Scientist: The target is Excinuclease ABC subunit B.

Its sequence: METYEEKKNLILDMIAFSTEDGVLPKKDYDFLFVIANALDLEKGDFNNLFLLDLPKITAKTGFRRMQQFYRLAFLMHEGKILNTNESNTIHQISISMGINPDATKKVLKKIEKAPNTVITPEALQKIYKEFHD

The starting minibinder: NEEDEVGLSGVTVSALVRQAKEMMRVIDNLKKLSPEEKRAFKAFIIKSAADKAHEEGLSPKKVLDRLLQ

Folding the sequences together gives this model.
């Protein structure tokens, strides 16, 4: 059961995730407000989250999101082959994280071909740059 | 309220909720993730489901209400 502080931290993580180069799109702000209401956060507490250095919070780089995705994908594949539903969901998550679908396919293929091998940060960055720059 | 809205691609509110819940369950079962990591990945999943609902012309609030119970 999540505590009130855990709910606030969830919203703060979403703010950080949705903010890029100090900009939070209005659609993301609107959705964050809906989420905060569903968590029973008071409006004042929600507004105060943006005062917690929101203009100073550096949005995560696209490569940082790729590293987070890779960790999730690697852990999900530990000791098993993903079923179709799991595969579709992880693709959808990667898209919402701003990852190019072809980069996702390449990362997942490497994991499946060498399940006991960890992709190095350098190899992962090369894949990221191939499809995002 | 409980009726299954159908989006532009044929996806339903129930399908979006079920898919997101399955991923959150998978996240919770990954013992090597810290509580902070689990919270962050759940945030991605929840926002992704709401974004998908909006893109499909479905109610993001209905999806969120069922995910955040």

Colleague: Every structure and effect on binding here comes from computational prediction, not laboratory measurement.

Scientist: Is the binder mutant Glu37Pro/Phe41Ser/Phe44Leu favourable for binding?

Colleague: No, it is predicted to be unfavourable. In the starting binder's second helix, Glu37 forms a salt bridge with target Arg71, Phe41 meets target Gln68 and Leu72, and Phe44 meets target Phe17 and Met97. The mutant cannot be placed reliably. Lost charge, lost rings and a helix-disrupting proline could all contribute.

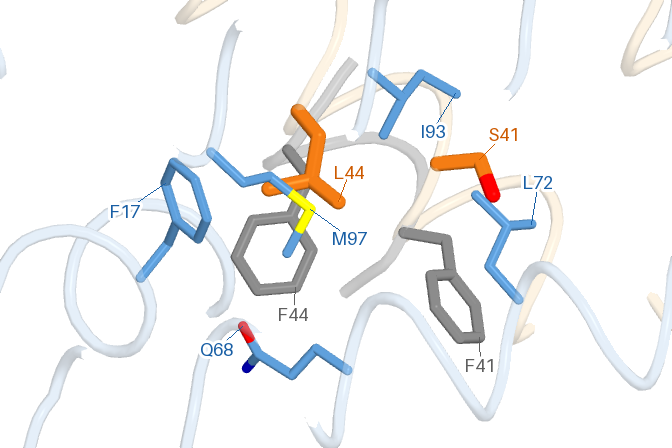
Phe44Leu and Phe41Ser, with old side chains gray and new ones orange, beside target Phe17, Gln68, Leu72, Ile93 and Met97 in blue. In every panel, a dashed line is a polar contact in that particular model; the text follows the consensus of the predictions, so the two can differ.

Scientist: Is binding preserved, improved or reduced following Leu33Gly?

Colleague: Reduced, in the prediction. Leu33, in a binder loop, rests against target Leu75. Glycine removes that hydrophobic side chain and may loosen the loop, though no dependable complex emerges to show it.

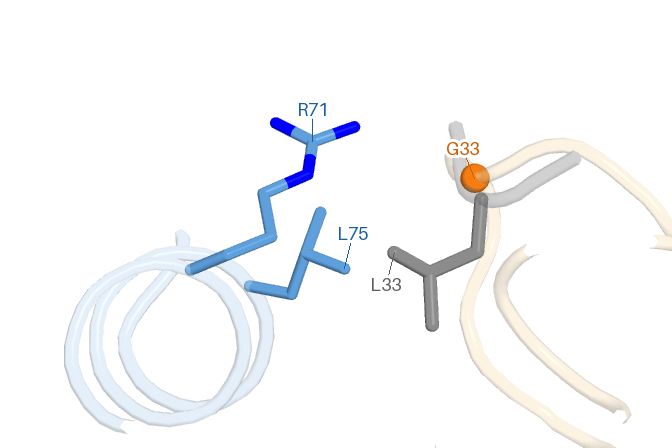
Leu33Gly beside target Arg71 and Leu75.

Scientist: What does Lys32Ser do to the strength of the complex?

Colleague: It is predicted to weaken it. This loop lysine pairs with target Glu78, touches target Leu75 and makes a backbone hydrogen bond to target Arg71. The mutant's placement is uncertain, but short, neutral serine cannot supply the salt bridge.

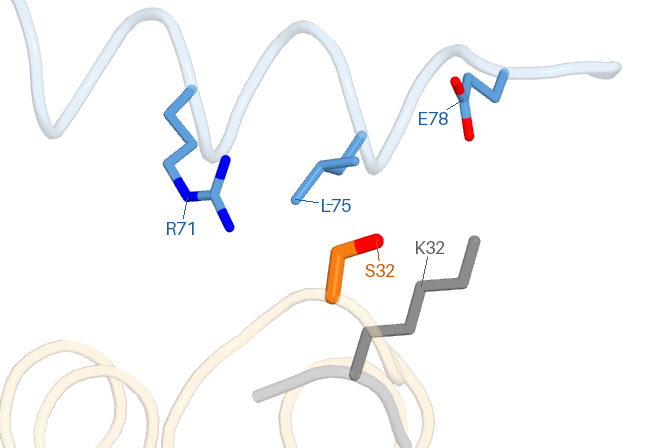
Lys32Ser beside target Arg71, Leu75 and Glu78.

Scientist: Should I worry about Glu37Leu?

Colleague: Yes, binding is predicted to worsen greatly, so the starting design remains the baseline. Leucine cannot replace glutamate's salt bridge to target Arg71. That suggests the charge pair matters, although the mutant has no trustworthy bound structure.

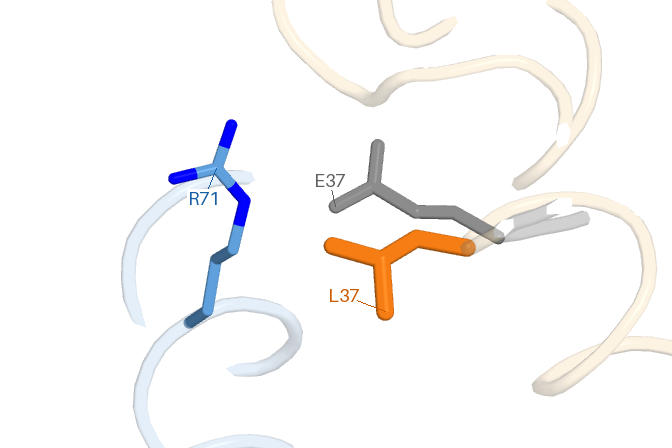
Glu37Leu beside target Arg71.

Scientist: Does Leu68Phe strengthen the binder's hold?

Colleague: Yes, predicted binding is far stronger, and this becomes the baseline. In the binder's third helix, leucine touches target Leu39, while phenylalanine also reaches target Glu2 and Leu10, plausibly covering more hydrophobic surface. Elsewhere, binder Lys47 gains contact with target Leu32, and binder Ser48 loses its hydrogen bond to target Ser96.

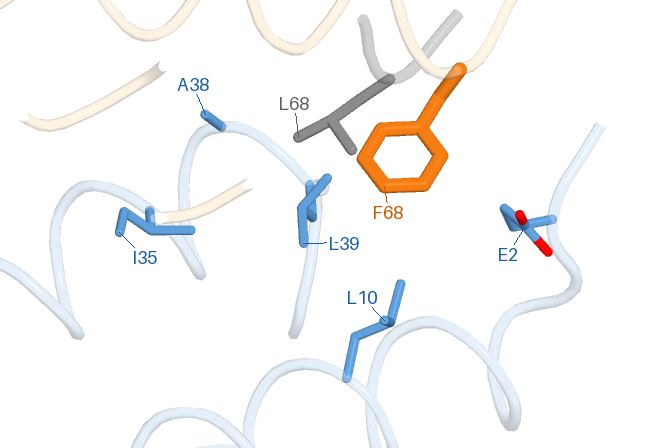
Leu68Phe beside target Glu2, Leu10 and Leu39.

Scientist: Is Phe44Arg a favourable mutation?

Colleague: Yes, it is computed to be favourable, and it joins the baseline. Arginine keeps the ring's contacts with target Phe17, Arg65 and Met97 and adds a hydrogen bond to the backbone of target Ala59. Packing combined with a polar tip may outweigh the nearby positive charge of target Arg65.

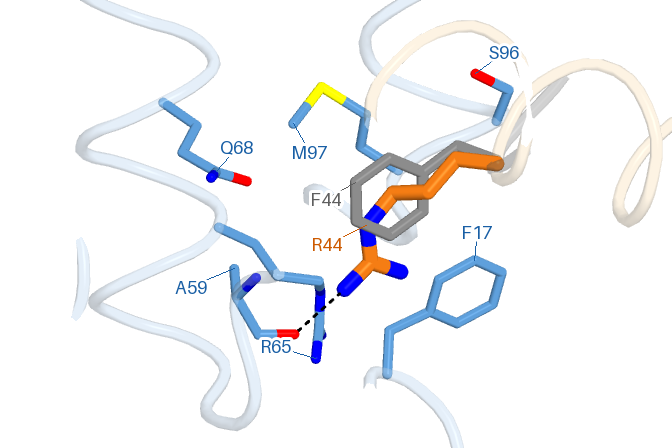
Phe44Arg beside target Phe17, Ala59, Arg65 and Met97.

Scientist: Does Ile27Gln/Arg39Val/Ser48Ala preserve, improve or reduce binding?

Colleague: It sharply reduces predicted binding. In the baseline, Ile27 meets target Leu72, Arg39 forms a salt bridge with target Asp13, and Ser48 touches target Ser96. The mutant changes the chemistry at each site and finds no convincing placement, so blame cannot be assigned.

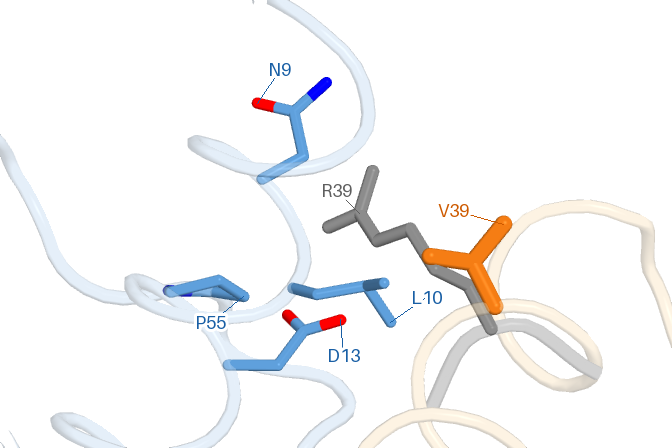
Arg39Val, overlaid on the earlier design's pose, beside target Asn9, Leu10 and Asp13.

Scientist: How does Glu22Ser/Ala43Asn/Arg44Met affect the complex?

Colleague: It weakens the modelled complex. Ser22 gains hydrogen bonds to target Asn85, and Asn43 bonds to target Asp13 but gives up alanine's contact with target Met14. Met44 still packs but loses the bond to target Ala59. The new polar contacts apparently fail to compensate, though no mutation is isolated.

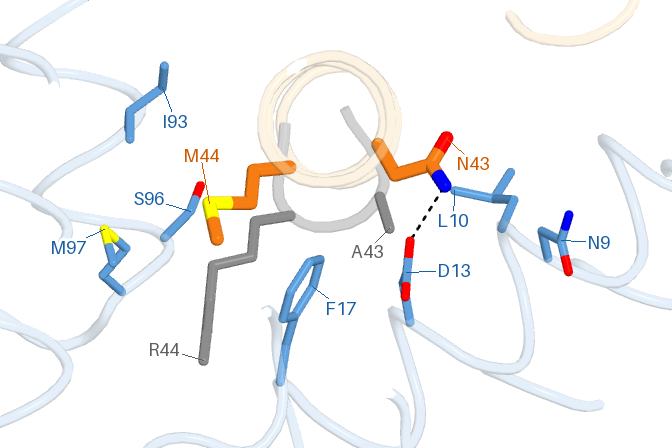
Arg44Met and Ala43Asn beside target Leu10, Asp13, Phe17, Ser96 and Met97.

Scientist: Is Gln19Glu/Lys47Tyr/Phe68Leu cause for concern?

Colleague: No, it is expected to enhance binding, and it becomes the baseline. Tyr47 keeps lysine's contacts with target Met14, Phe17, Leu32 and Ile35, adds target Phe31 and hydrogen-bonds to target Asp28. A ring bearing a hydroxyl seems suited to this hydrophobic patch with an acidic edge. Glu19 trades contact with target Gln92 for a hydrogen bond to target Asn88, while Leu68 retains phenylalanine's partners and adds a backbone bond with target Glu2. The credit belongs to the combination.

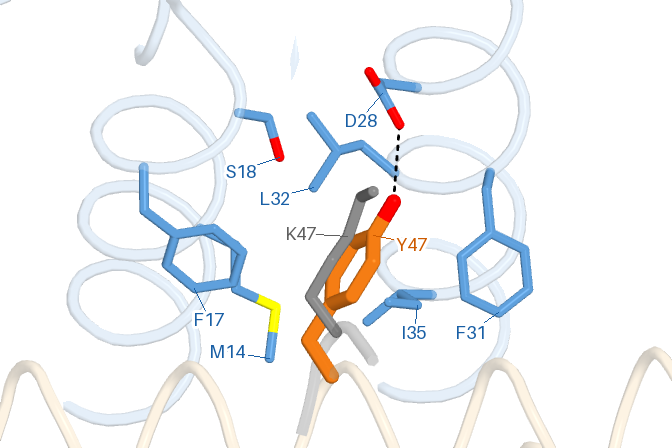
Lys47Tyr beside target Met14, Phe17, Asp28, Phe31, Leu32 and Ile35.

Scientist: Does Met23Thr/Phe41Tyr/Ile46Met tighten the binder's grip?

Colleague: No, predicted binding gets weaker. Thr23 hydrogen-bonds to target Gln92, and Tyr41 to the backbone of target Gln68. However, the mutated positions lose contact with target Asn88, Met97 and Met14, respectively. That packing may be worth more than the added bonds.

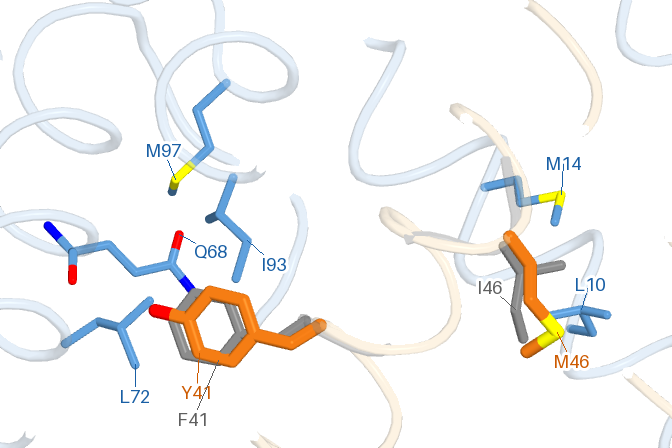
Phe41Tyr and Ile46Met beside target Leu10, Met14, Gln68, Leu72 and Met97.

Scientist: Would Glu22Ile be favourable?

Colleague: No, the prediction is unfavourable. Glu22, in the binder's first helix, hydrogen-bonds to target Asn85. Isoleucine's side chain cannot do that and only grazes target Thr89, so this site probably prefers a polar residue.

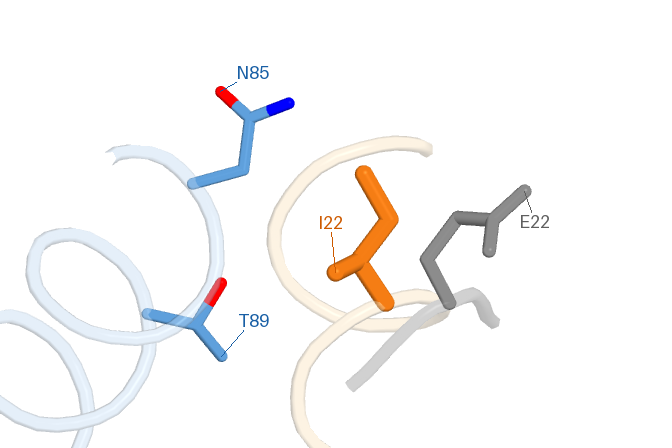
Glu22Ile beside target Asn85 and Thr89.

Scientist: Is binding kept, improved or reduced with Leu64Val?

Colleague: Reduced, as modelled. Leu64, in the binder's third helix, lies against target Ile35 and Leu39. Valine meets target Ala38 instead, and seems too short to reach those larger hydrophobic partners.

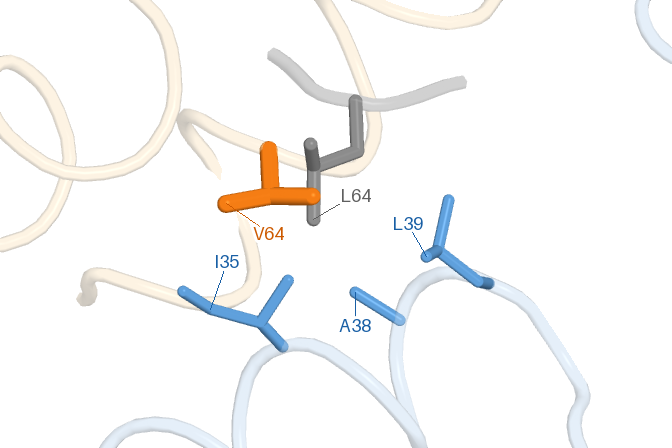
Leu64Val beside target Ile35, Ala38 and Leu39.

Scientist: What does Arg44Lys do to the complex?

Colleague: It is computed to weaken it. In the current baseline, arginine hydrogen-bonds to the side chain and backbone of target Ser96. Lysine keeps contact with target Phe17 and Met97 but loses those bonds while remaining near target Arg65, perhaps leaving the repulsion uncompensated.

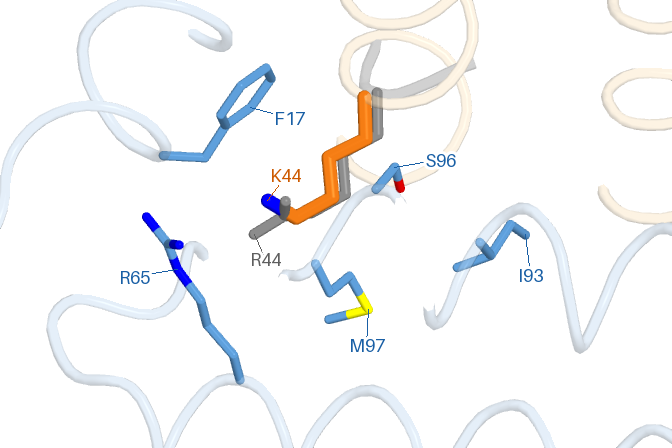
Arg44Lys beside target Phe17, Arg65, Ser96 and Met97.

Scientist: Should Arg44His worry me?

Colleague: No, predicted binding stays about the same, and the baseline keeps arginine. Histidine also loses the bonds to target Ser96, but it nestles against target Phe17, Arg65 and Met97. Being mostly neutral, it may make up the loss by avoiding repulsion.

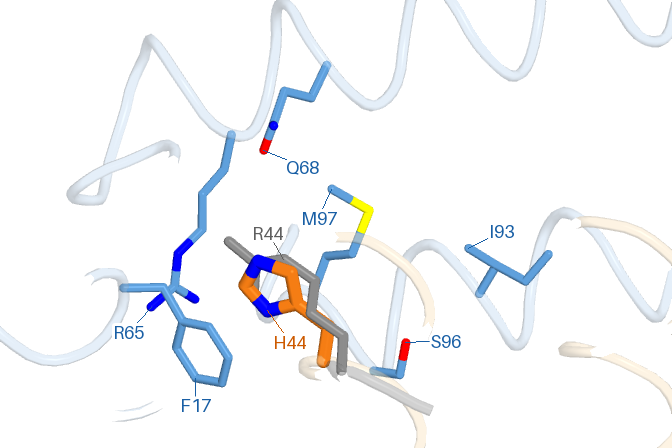
Arg44His beside target Phe17, Arg65, Ser96 and Met97.

Scientist: Does Glu36Ile/Ala40Tyr/Arg44Asp strengthen the hold on the target?

Colleague: No, the computed hold is weaker. Ile36 makes less contact with target Ile57, while Tyr40 spreads over target Asp13, Ile57 and Thr58. Asp44 forms a salt bridge with target Arg65 but loses target Ser96 and Met97. Matching that charge is apparently insufficient in this combination.

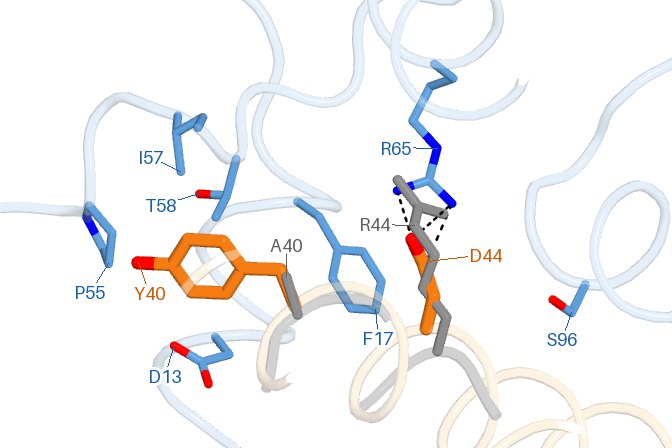
Arg44Asp and Ala40Tyr beside target Asp13, Phe17, Ile57, Thr58 and Arg65.

Scientist: Could you say whether Gln69Phe is favourable?

Colleague: It is predicted to be unfavourable. The binder's terminal glutamine only brushes target Met1, whereas phenylalanine leans on target Lys7. Meanwhile binder Leu64 loses target Leu39, so the new contact may come at the expense of nearby packing.

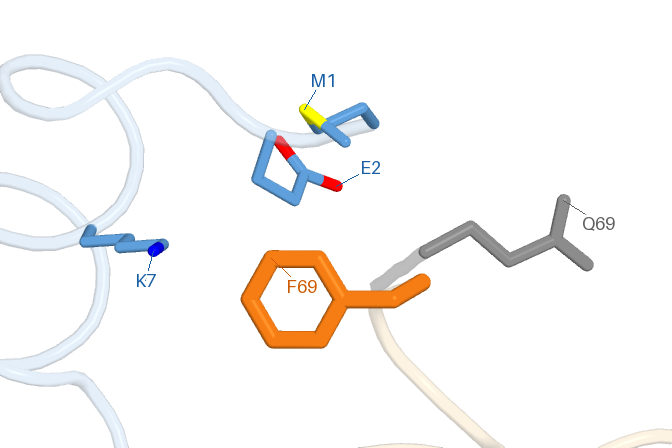
Gln69Phe beside target Met1, Glu2 and Lys7.

Scientist: Is binding preserved, improved or reduced after Glu19Leu/His54Trp/Leu68Trp?

Colleague: Reduced, according to the prediction. Leu19 gives up the hydrogen bond to target Asn88 and touches target Gln92. Trp54 keeps target Phe31 and adds target Val34, while Trp68 keeps leucine's partners but loses the backbone bond with target Glu2. The lost bonds may matter more than the added bulk.

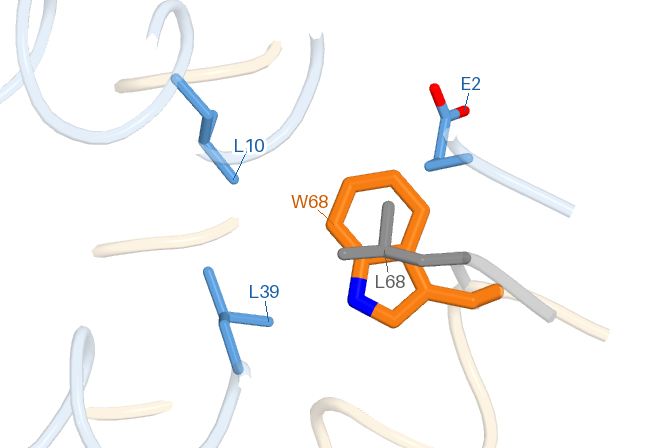
Leu68Trp beside target Glu2, Leu10 and Leu39.

Scientist: What happens to the complex with Met23Val/Ala50Ile/Lys61Ala?

Colleague: It is predicted to weaken greatly. Val23 exchanges target Asn88 for target Ile93, Ile50 adds target Ile35, and Ala61 loses lysine's hydrogen bond to the backbone of target Ala38. The binder's first helix also sheds contacts at Glu19 and Val26. These shifts do not clearly explain so large a drop.

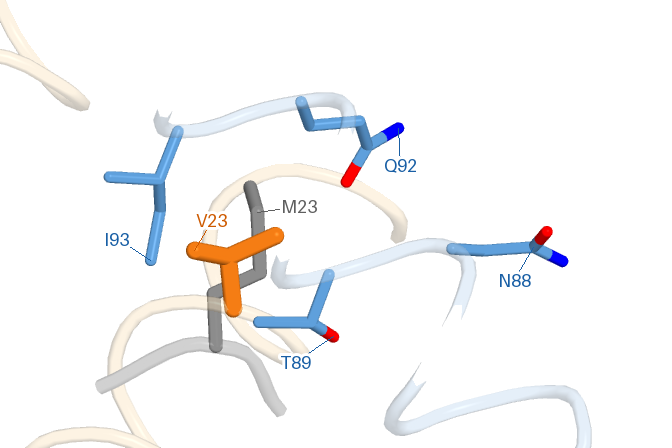
Met23Val beside target Asn88, Thr89, Gln92 and Ile93.

Scientist: Should I be concerned about Ile27Val/Leu33Ala/Leu64Phe?

Colleague: Yes, binding is expected to be far worse. Val27 loses steady contact with target Leu72 and Thr89, and Ala33 scarcely reaches target Leu75. Phe64 adds target Ala38, but binder Phe41 loses target Ile93 and Met97. Shortened hydrophobic side chains are a plausible cause, though the larger ring may contribute.

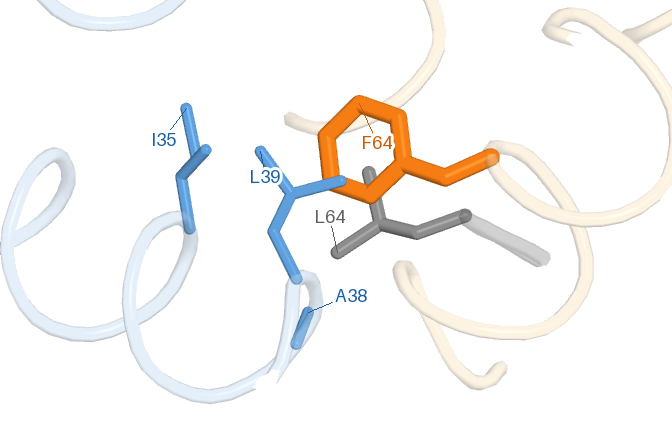
Leu64Phe beside target Ile35, Ala38 and Leu39.

Scientist: Which design ranks best overall?

Colleague: The baseline carrying Gln19Glu/Phe44Arg/Lys47Tyr, with position 68 back at leucine. Its predicted binding is far better than the starting design's, and its interface is modelled with confidence.

Its sequence: NEEDEVGLSGVTVSALVREAKEMMRVIDNLKKLSPEEKRAFKARIIYSAADKAHEEGLSPKKVLDRLLQ

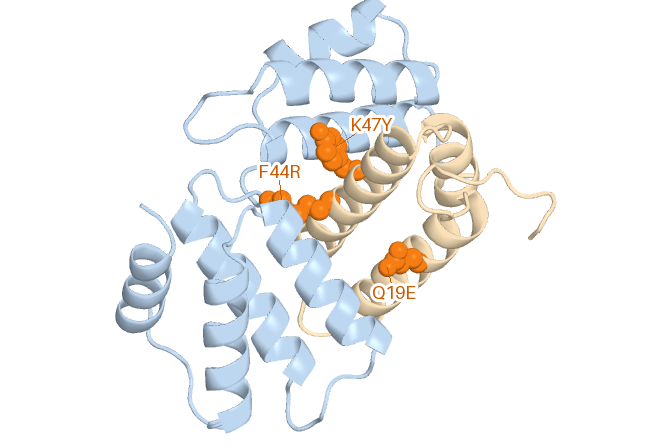
The whole final complex, with the target pale blue, the binder pale orange and side chains that differ from the start as orange spheres.

Scientist: What does this target want from a binder?

Colleague: The predictions favour hydrophobic packing supported by specific polar partners. In the binder's first helix and loop, that means Met23 against target Thr89, Ile27 against target Leu72 and Leu33 against target Leu75, with Glu19 and Glu22 hydrogen-bonding to target asparagines. Binder Lys32, Glu37 and Arg39 supply opposite charges for target Glu78, Arg71 and Asp13.

In the second helix, they favour hydrophobic Phe41 and Ile46, and Tyr47 appears well matched, though it is never assessed alone. Position 44 does best with arginine or histidine against target Phe17 and Met97. In the third helix, Leu64 and position 68 cover target Leu39. Phenylalanine at 68 helps greatly in the starting design, while leucine serves in the best combination.

The predictions argue against removing those salt bridges, shortening the hydrophobic side chains at 33 and 64, or assuming that an extra hydrogen bond or a bigger ring will repay lost packing.